An isoleucine on one helix of the target, a bacterial DeoR-family transcriptional regulator, offers a branched hydrocarbon side chain around which a binder can gather its own nonpolar groups. The binder here is a nanobody of 125 residues, numbered sequentially rather than by an antibody scheme.

Target sequence: MAAKDRIQAIKQMVANDKKVTVSNLSGIFQVTEETIRRDLEKLEDEGFLTRTYGGAVLNTAMLTENIHFL

Starting nanobody: QVQLVESGGGSVQAGGSLRLSCAASGRTSSIDVMAWFRQAPGKERENVAVIFLRNGRTYYAESVKGRFTISRDNAKNTVYLQMNSLKPEDTAVYYCAAIIFLTGGYDKGGTITYWGQGTQVTVSS

Computed backbone of the complex, before any changes:
Amino acid sequence: MAAKDRIQAIKQMVANDKKVTVSNLSGIFQVTEETIRRDLEKLEDEGFLTRTYGGAVLNTAMLTENIHFL
Amino acid sequence: QVQLVESGGGSVQAGGSLRLSCAASGRTSSIDVMAWFRQAPGKERENVAVIFLRNGRTYYAESVKGRFTISRDNAKNTVYLQMNSLKPEDTAVYYCAAIIFLTGGYDKGGTITYWGQGTQVTVSS
Repeated sequence: MAAKDRIQAIKQMVANDKKVTVSNLSGIFQVTEETIRRDLEKLEDEGFLTRTYGGAVLNTAMLTENIHFL
Repeated sequence: QVQLVESGGGSVQAGGSLRLSCAASGRTSSIDVMAWFRQAPGKERENVAVIFLRNGRTYYAESVKGRFTISRDNAKNTVYLQMNSLKPEDTAVYYCAAIIFLTGGYDKGGTITYWGQGTQVTVSS
């Protein structure tokens, strides 16, 4: 599985669930936690999410917009 | 523990369809995710499709989007992989996986993964 496909799936998961963890993603995709941390770093660099101690949450600006629509 | 039994594999011509089943037994109420993986000869095992059992959300590898569908029965003990428009490059052993999230807090975690024995899919041109 190409890293591009995995990163796109992670992006969709964060958009849907608002929060993800490195350990859960490592289990789901059967890759190392270091690989997942690199994927999350790329998505943080794009401004899509904010990394946390053990995972990531949807970017604060995205969360604020979603709250206003709900 | 969890036991997984795949079925539904076989040989088909390109363009054909197959439906794989994965029946889970044992302590199945703890399963958070069911997934299909495949491994072709001489290649690494790859993720094909994922279903989150709580909310039913699904995710697919790009190579199978629009052709494969993962689904589950009402009891959430069996998941399926409907494979349409099969290509020779889909030839592989298909494995079912059940994934349990171990949560102790935000800074701790892990997973337990159970694997089936695999079912062979062969697509001839």

That isoleucine is the target's Ile28. At the start it touches the nanobody's Val33 in CDR1, Val50 and Phe52 in CDR2, and Ile99 and Phe101 in CDR3. The target's Met13 and Phe29 add nonpolar surface, while its Asn16, Asp17 and Gln30 supply polar partners. All structures and binding outcomes here are computed predictions, and none comes from an assay.

## Trial 1: Position 55

With tyrosine in place of Asn55 in CDR2, predicted binding is weaker than for the starting design. The asparagine only grazes the target's Asp17, and the tyrosine variant cannot be placed reliably on the target. A bulky ring may suit this polar edge poorly, although so faint a contact explains little.

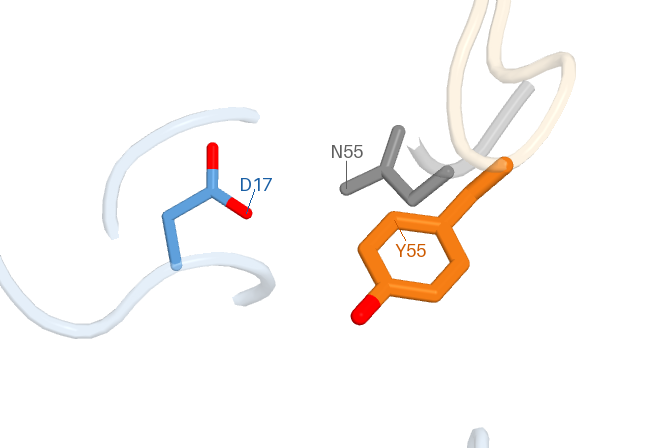
Tyrosine in place of Asn55 near the target's Asp17, with the old side chain gray, the new one orange and target residues blue. The close-ups each come from a single predicted structure, whose polar contacts are dashed; a bond that most other predictions lack is treated as absent in the text.

## Trial 2: Positions 99 and 110

Alanine in place of Ile99 and aspartate in place of Gly110, both in CDR3, make predicted affinity much lower. Ile99 rests against the target's Gly27 and Ile28, while Gly110 brushes its Ser23 and Asn24. No dependable complex emerges for the variant. Alanine removes nonpolar bulk and aspartate adds charge where there was no side chain, so either could be responsible.

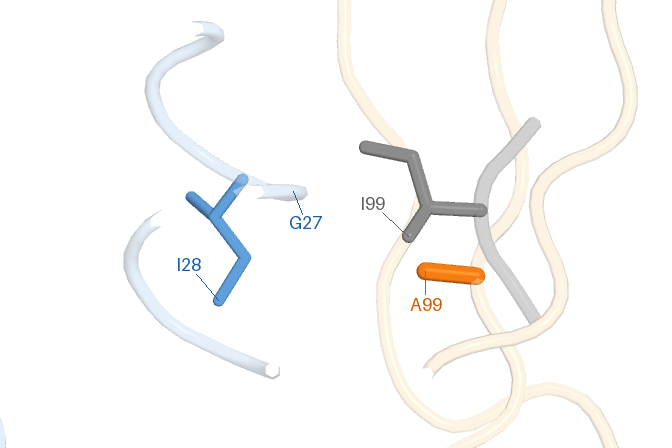
Alanine in place of Ile99, with the target's Gly27 and Ile28.

## Trial 3: Position 50

Isoleucine in place of Val50 in CDR2 gives much stronger predicted binding. Valine touches only the target's Ile28, whereas isoleucine keeps that contact and also reaches Phe29. The extra carbon probably fills space in the nonpolar patch while preserving valine's branched shape. This variant becomes the best design so far.

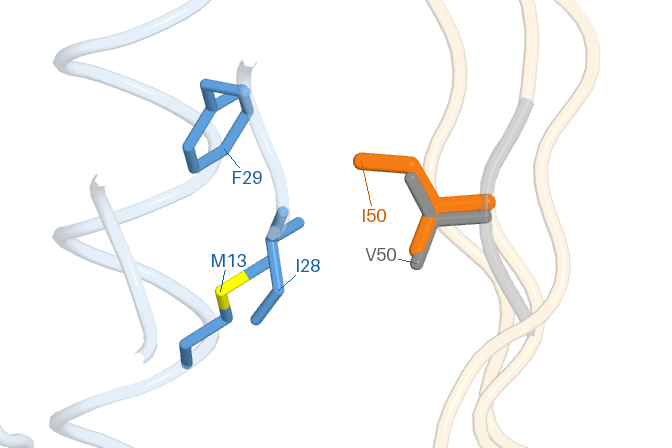
Isoleucine in place of Val50, with the target's Met13, Ile28 and Phe29.

## Trial 4: Positions 52 and 105

With methionine in place of Phe52 in CDR2 and proline in place of Gly105 in CDR3, predicted binding is essentially unchanged. Phenylalanine spans the target's Met13 and Ile28, but methionine retains only Ile28. Neither residue at 105 has a lasting contact with the target, and the nanobody's Tyr59 gains one with the target's Ala9. A level result can hide opposing effects. Neither change is kept.

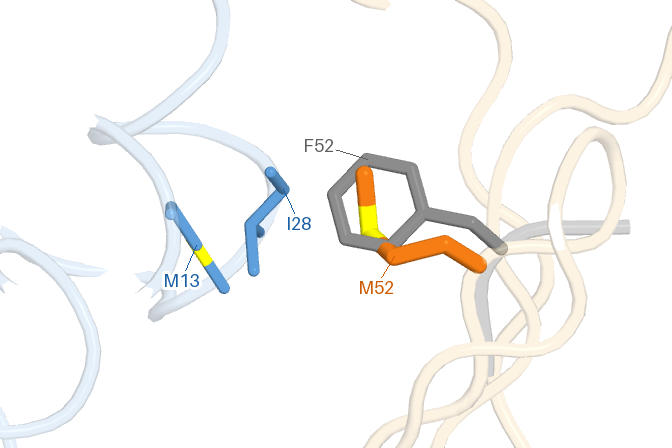
Methionine in place of Phe52, with the target's Met13 and Ile28.

## Trial 5: Position 52

When methionine in place of Phe52 is the only change, predicted binding is reduced. Contact with the target's Met13 again disappears, suggesting that a slender chain covers the patch less well than a ring. The target's Asp17 also exchanges its salt bridge with the nanobody's Arg57 for a hydrogen bond with Asn55. Comparison with trial 4 implies that Pro105 offsets the cost of methionine.

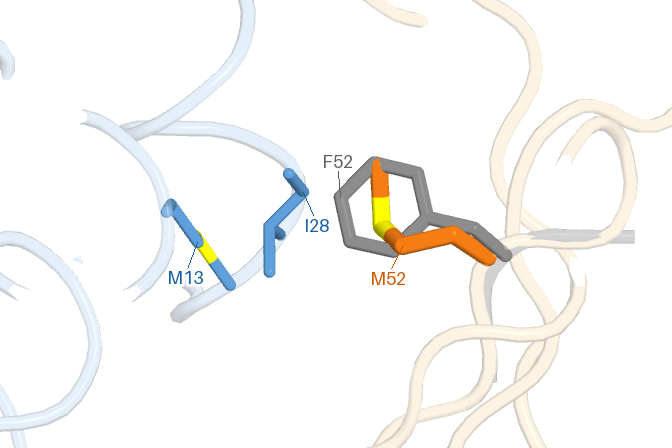
Methionine in place of Phe52 as a single change, with the target's Met13 and Ile28.

## Trial 6: Position 55

Predicted affinity is far lower with isoleucine in place of Asn55. The light touch on the target's Asp17 gives way to an uncertain binding arrangement. Both larger, less polar replacements have now fared poorly, so asparagine may help through its polarity or by supporting the shape of CDR2.

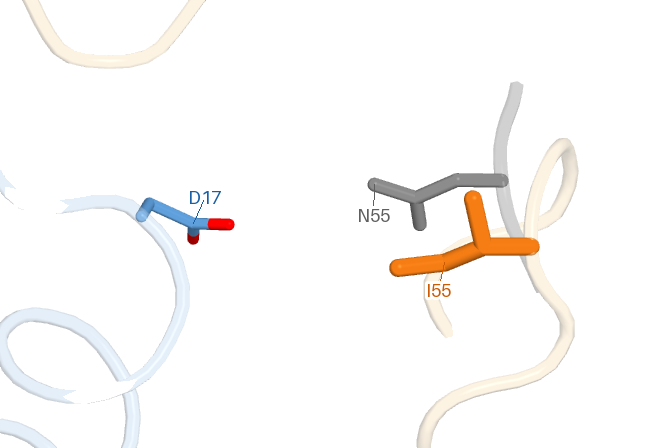
Isoleucine in place of Asn55, with the target's Asp17.

## Trial 7: Position 59

Threonine in place of Tyr59 in CDR2 leaves predicted binding much weaker. Tyrosine lies against the target's Gln12 and Met13 and forms a hydrogen bond with its Asn16. The variant has no trustworthy placement. Threonine also carries a hydroxyl, but it probably lacks the reach and flat surface needed to serve all three partners.

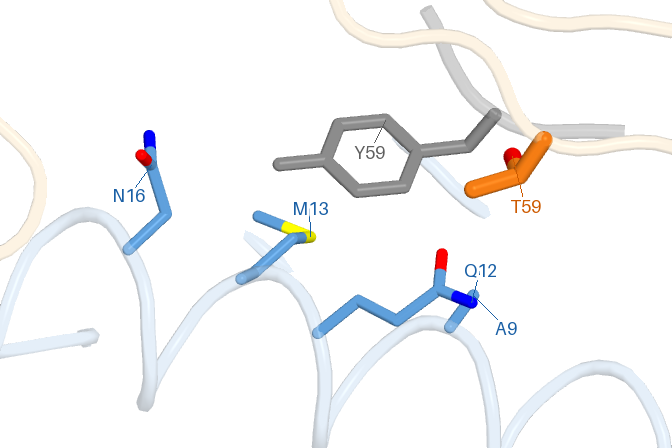
Threonine in place of Tyr59, with the target's Ala9, Gln12, Met13 and Asn16.

## Trial 8: Positions 50 and 110

With valine in place of Ile50 and aspartate in place of Gly110, predicted binding is sharply reduced. The change at 50 undoes the one that reached the target's Phe29, and the complex can no longer be modelled with confidence. This variant is simply the starting design plus Asp110. Since the starting design does have a defined interface, aspartate seems poorly tolerated beside the target's Ser23 and Asn24.

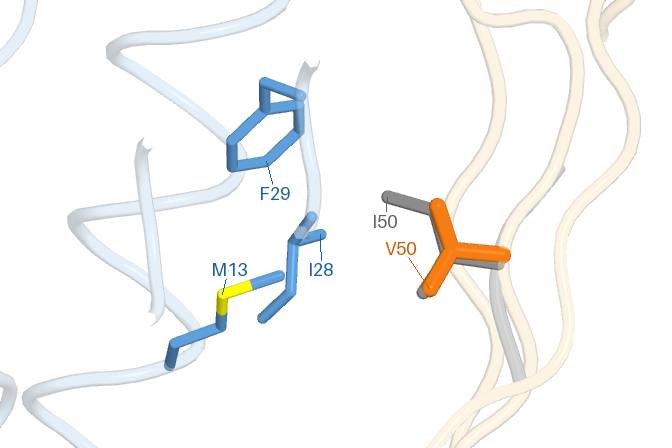
Valine in place of Ile50, with the target's Met13, Ile28 and Phe29.

## Trial 9: Position 57

Tyrosine in place of Arg57 in CDR2 leaves predicted affinity about level. Arginine lies against the target's Asn16 and forms a salt bridge with its Asp17, while tyrosine preserves only the Asn16 contact. The bridge thus appears replaceable, perhaps because water competes for both charges. Arg57 stays in the best design so far.

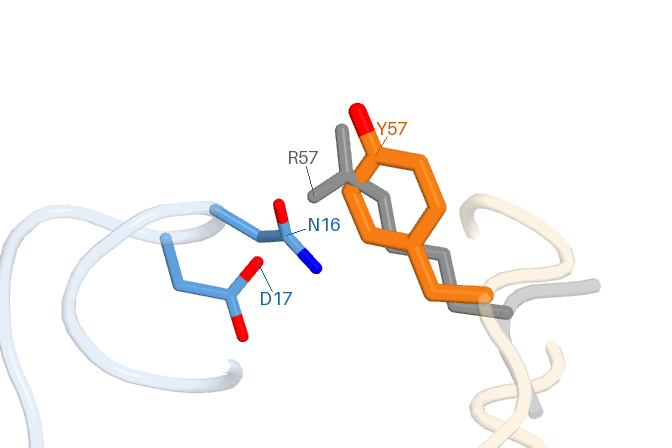
Tyrosine in place of Arg57, with the target's Asn16 and Asp17.

## Trial 10: Positions 59 and 101

Tryptophan in place of Tyr59, together with threonine in place of Phe101, makes predicted binding far weaker. The original rings cover the target's Gln12, Met13 and Asn16 from position 59, and its Asn24 and Ile28 from position 101. The variant finds no convincing fit. Tryptophan is bulkier and lacks tyrosine's hydroxyl, while threonine gives up a broad nonpolar face, and their effects cannot be separated.

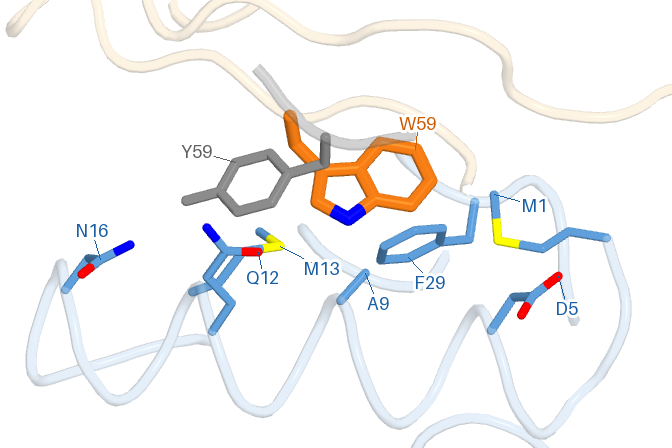
Tryptophan in place of Tyr59, with target residues including Gln12, Met13 and Asn16.

## Trial 11: Positions 57 and 101

With glutamate in place of Arg57 and tyrosine in place of Phe101, predicted affinity is much lower. Glutamate forms a hydrogen bond with the target's Asn16, but the salt bridge to Asp17 is gone. Tyr101 still touches the target's Asn24 and Ile28, and the nanobody's Tyr59 gains the target's Ala9. These contacts hardly explain so large a drop. Repulsion between glutamate and Asp17 is plausible, as is a cost for burying the new hydroxyl.

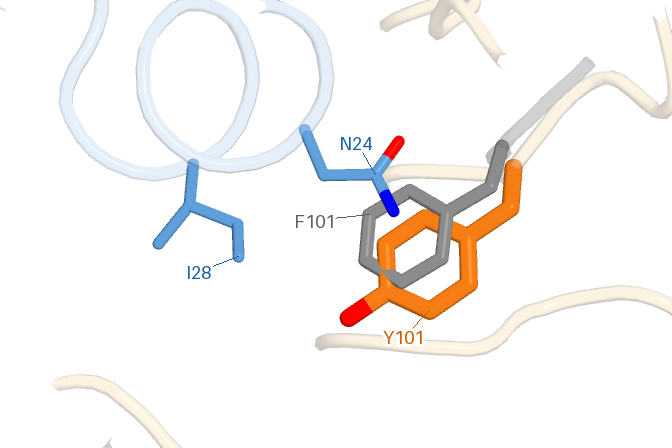
Tyrosine in place of Phe101, with the target's Asn24 and Ile28.

## Trial 12: Positions 33 and 57

Predicted binding is greatly reduced by tyrosine in place of Val33 and isoleucine in place of Arg57. Valine had touched the target's Ile28, and arginine its Asn16 and Asp17, but the variant's position on the target is unresolved. A large ring may crowd the cluster around Ile28, or isoleucine may suit the polar edge badly. The pairing leaves both possibilities open.

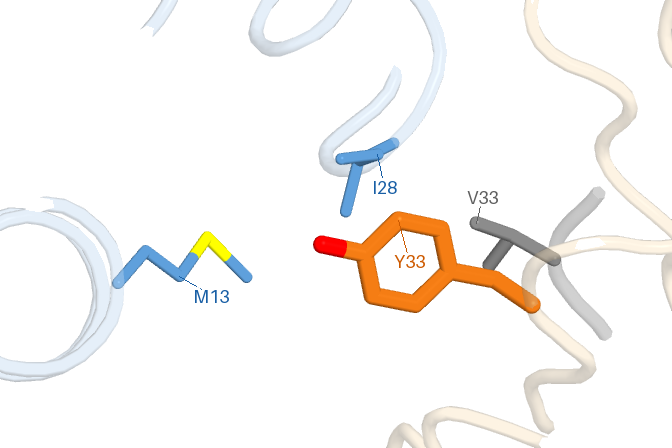
Tyrosine in place of Val33, with the target's Met13 and Ile28.

## Trial 13: Positions 99 and 105

With valine in place of Ile99 and proline in place of Gly105, predicted binding is greatly improved. In the best design so far, Ile99 touches only the target's Gly27, and valine preserves that contact. Position 105 still makes no sustained contact, yet the nanobody's Asp107 and Lys108 now meet the target's Thr21 and Tyr53, respectively, and Tyr59 reaches its Ala9.

Proline restricts the backbone and may hold CDR3 in a useful shape, consistent with trials 4 and 5. Valine may contribute too, so the gain belongs to the pair. Both changes join Ile50 in the best design so far.

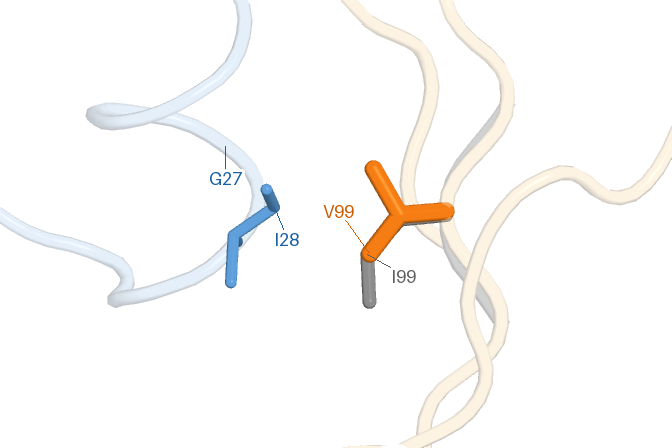
Valine in place of Ile99, with the target's Gly27 and Ile28.

## Trial 14: Position 50

Glutamine in place of Ile50 makes predicted affinity far lower. Isoleucine nestles against the target's Ile28 and Phe29, whereas the glutamine variant yields no reliable complex. An amide here would probably shed water without finding hydrogen-bond partners to compensate.

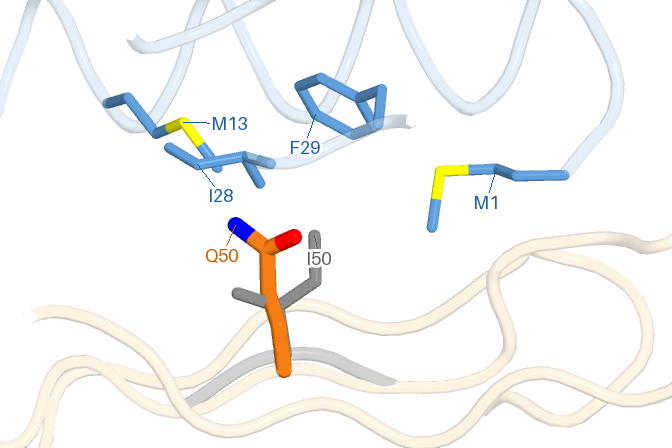
Glutamine in place of Ile50, laid onto the earlier design's pose, with the target's Met1, Met13, Ile28 and Phe29.

## Trial 15: Position 52

With arginine in place of Phe52, predicted binding is weaker. Arginine gives up the target's Met13 and Ile28 and forms a salt bridge with its Asp17. The nanobody's Arg57 loses its own bridge to that aspartate, and framework Phe37 loses the target's Phe29. The design apparently sacrifices nonpolar contact merely to move a salt bridge.

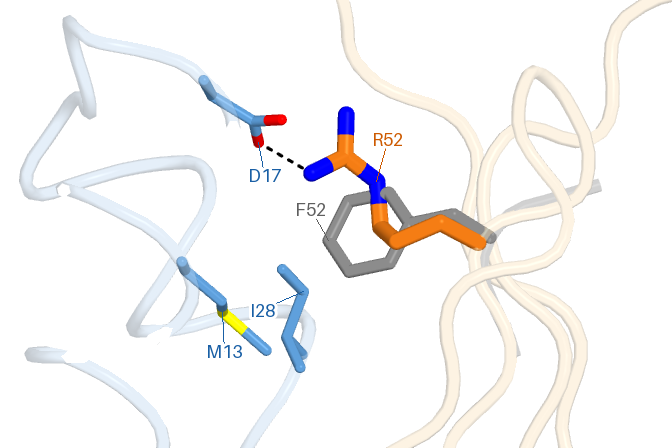
Arginine in place of Phe52, with the target's Met13, Asp17 and Ile28.

## Trial 16: Position 107

Asparagine in place of Asp107 in CDR3 leaves predicted binding practically unchanged. Aspartate forms a salt bridge with the target's Lys19 and touches its Thr21 and Gly54. Asparagine instead makes a hydrogen bond to the backbone of the target's Tyr53. The two polar arrangements seem comparable, and Asp107 is retained.

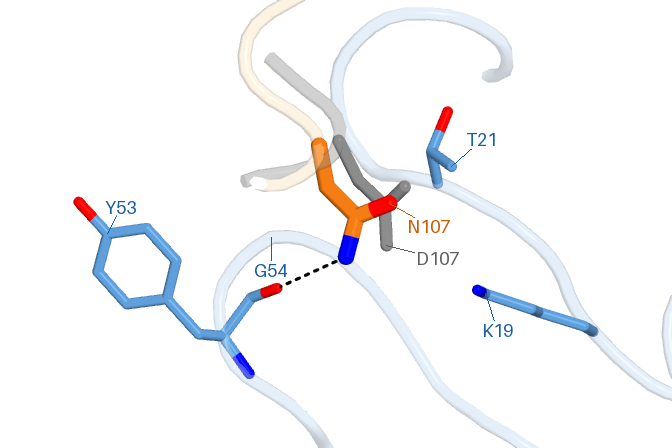
Asparagine in place of Asp107, with the target's Lys19, Thr21, Tyr53 and Gly54.

## The resulting design

The best design overall comes from trial 13. It carries isoleucine in place of Val50, valine in place of Ile99 and proline in place of Gly105. Its interface is modelled with confidence, and its predicted binding is much stronger than at the start.

Final nanobody: QVQLVESGGGSVQAGGSLRLSCAASGRTSSIDVMAWFRQAPGKERENVAIIFLRNGRTYYAESVKGRFTISRDNAKNTVYLQMNSLKPEDTAVYYCAAVIFLTGPYDKGGTITYWGQGTQVTVSS

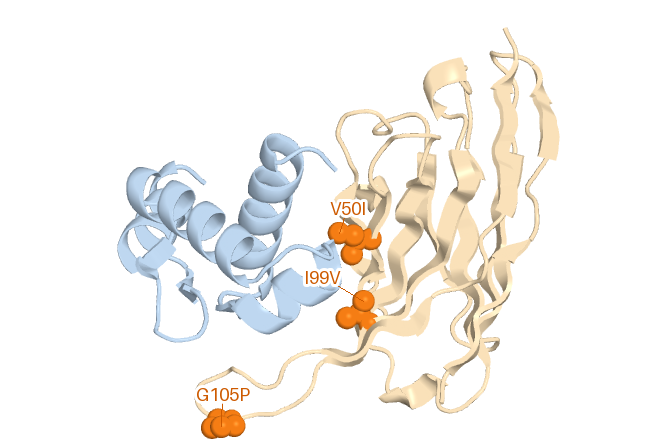
The final complex, with the target pale blue, the nanobody pale orange and side chains that differ from the start as orange spheres.

## What the target wants

The predictions favor close nonpolar cover over the target's Ile28, Phe29 and Met13. On the nanobody, this means isoleucine at 50 and phenylalanine at 52, flanked by Val33 and Phe101, which were changed only in pairs. Tyr59 combines a ring against the target's helix with a hydrogen bond to its Asn16. In CDR3, Val99 with Pro105 is favored, and framework Phe37 and Trp115 complete the modelled interface around the target's Phe29 and Gln30.

The salt bridges appear more negotiable, since the nanobody accepts arginine or tyrosine at 57 and aspartate or asparagine at 107. The predictions argue against polar side chains at 50, giving up the ring at 52, shortening Tyr59, larger hydrophobic replacements for Asn55 and aspartate at 110. Less certainly, they also discourage a negative charge at 57, beside the target's Asp17.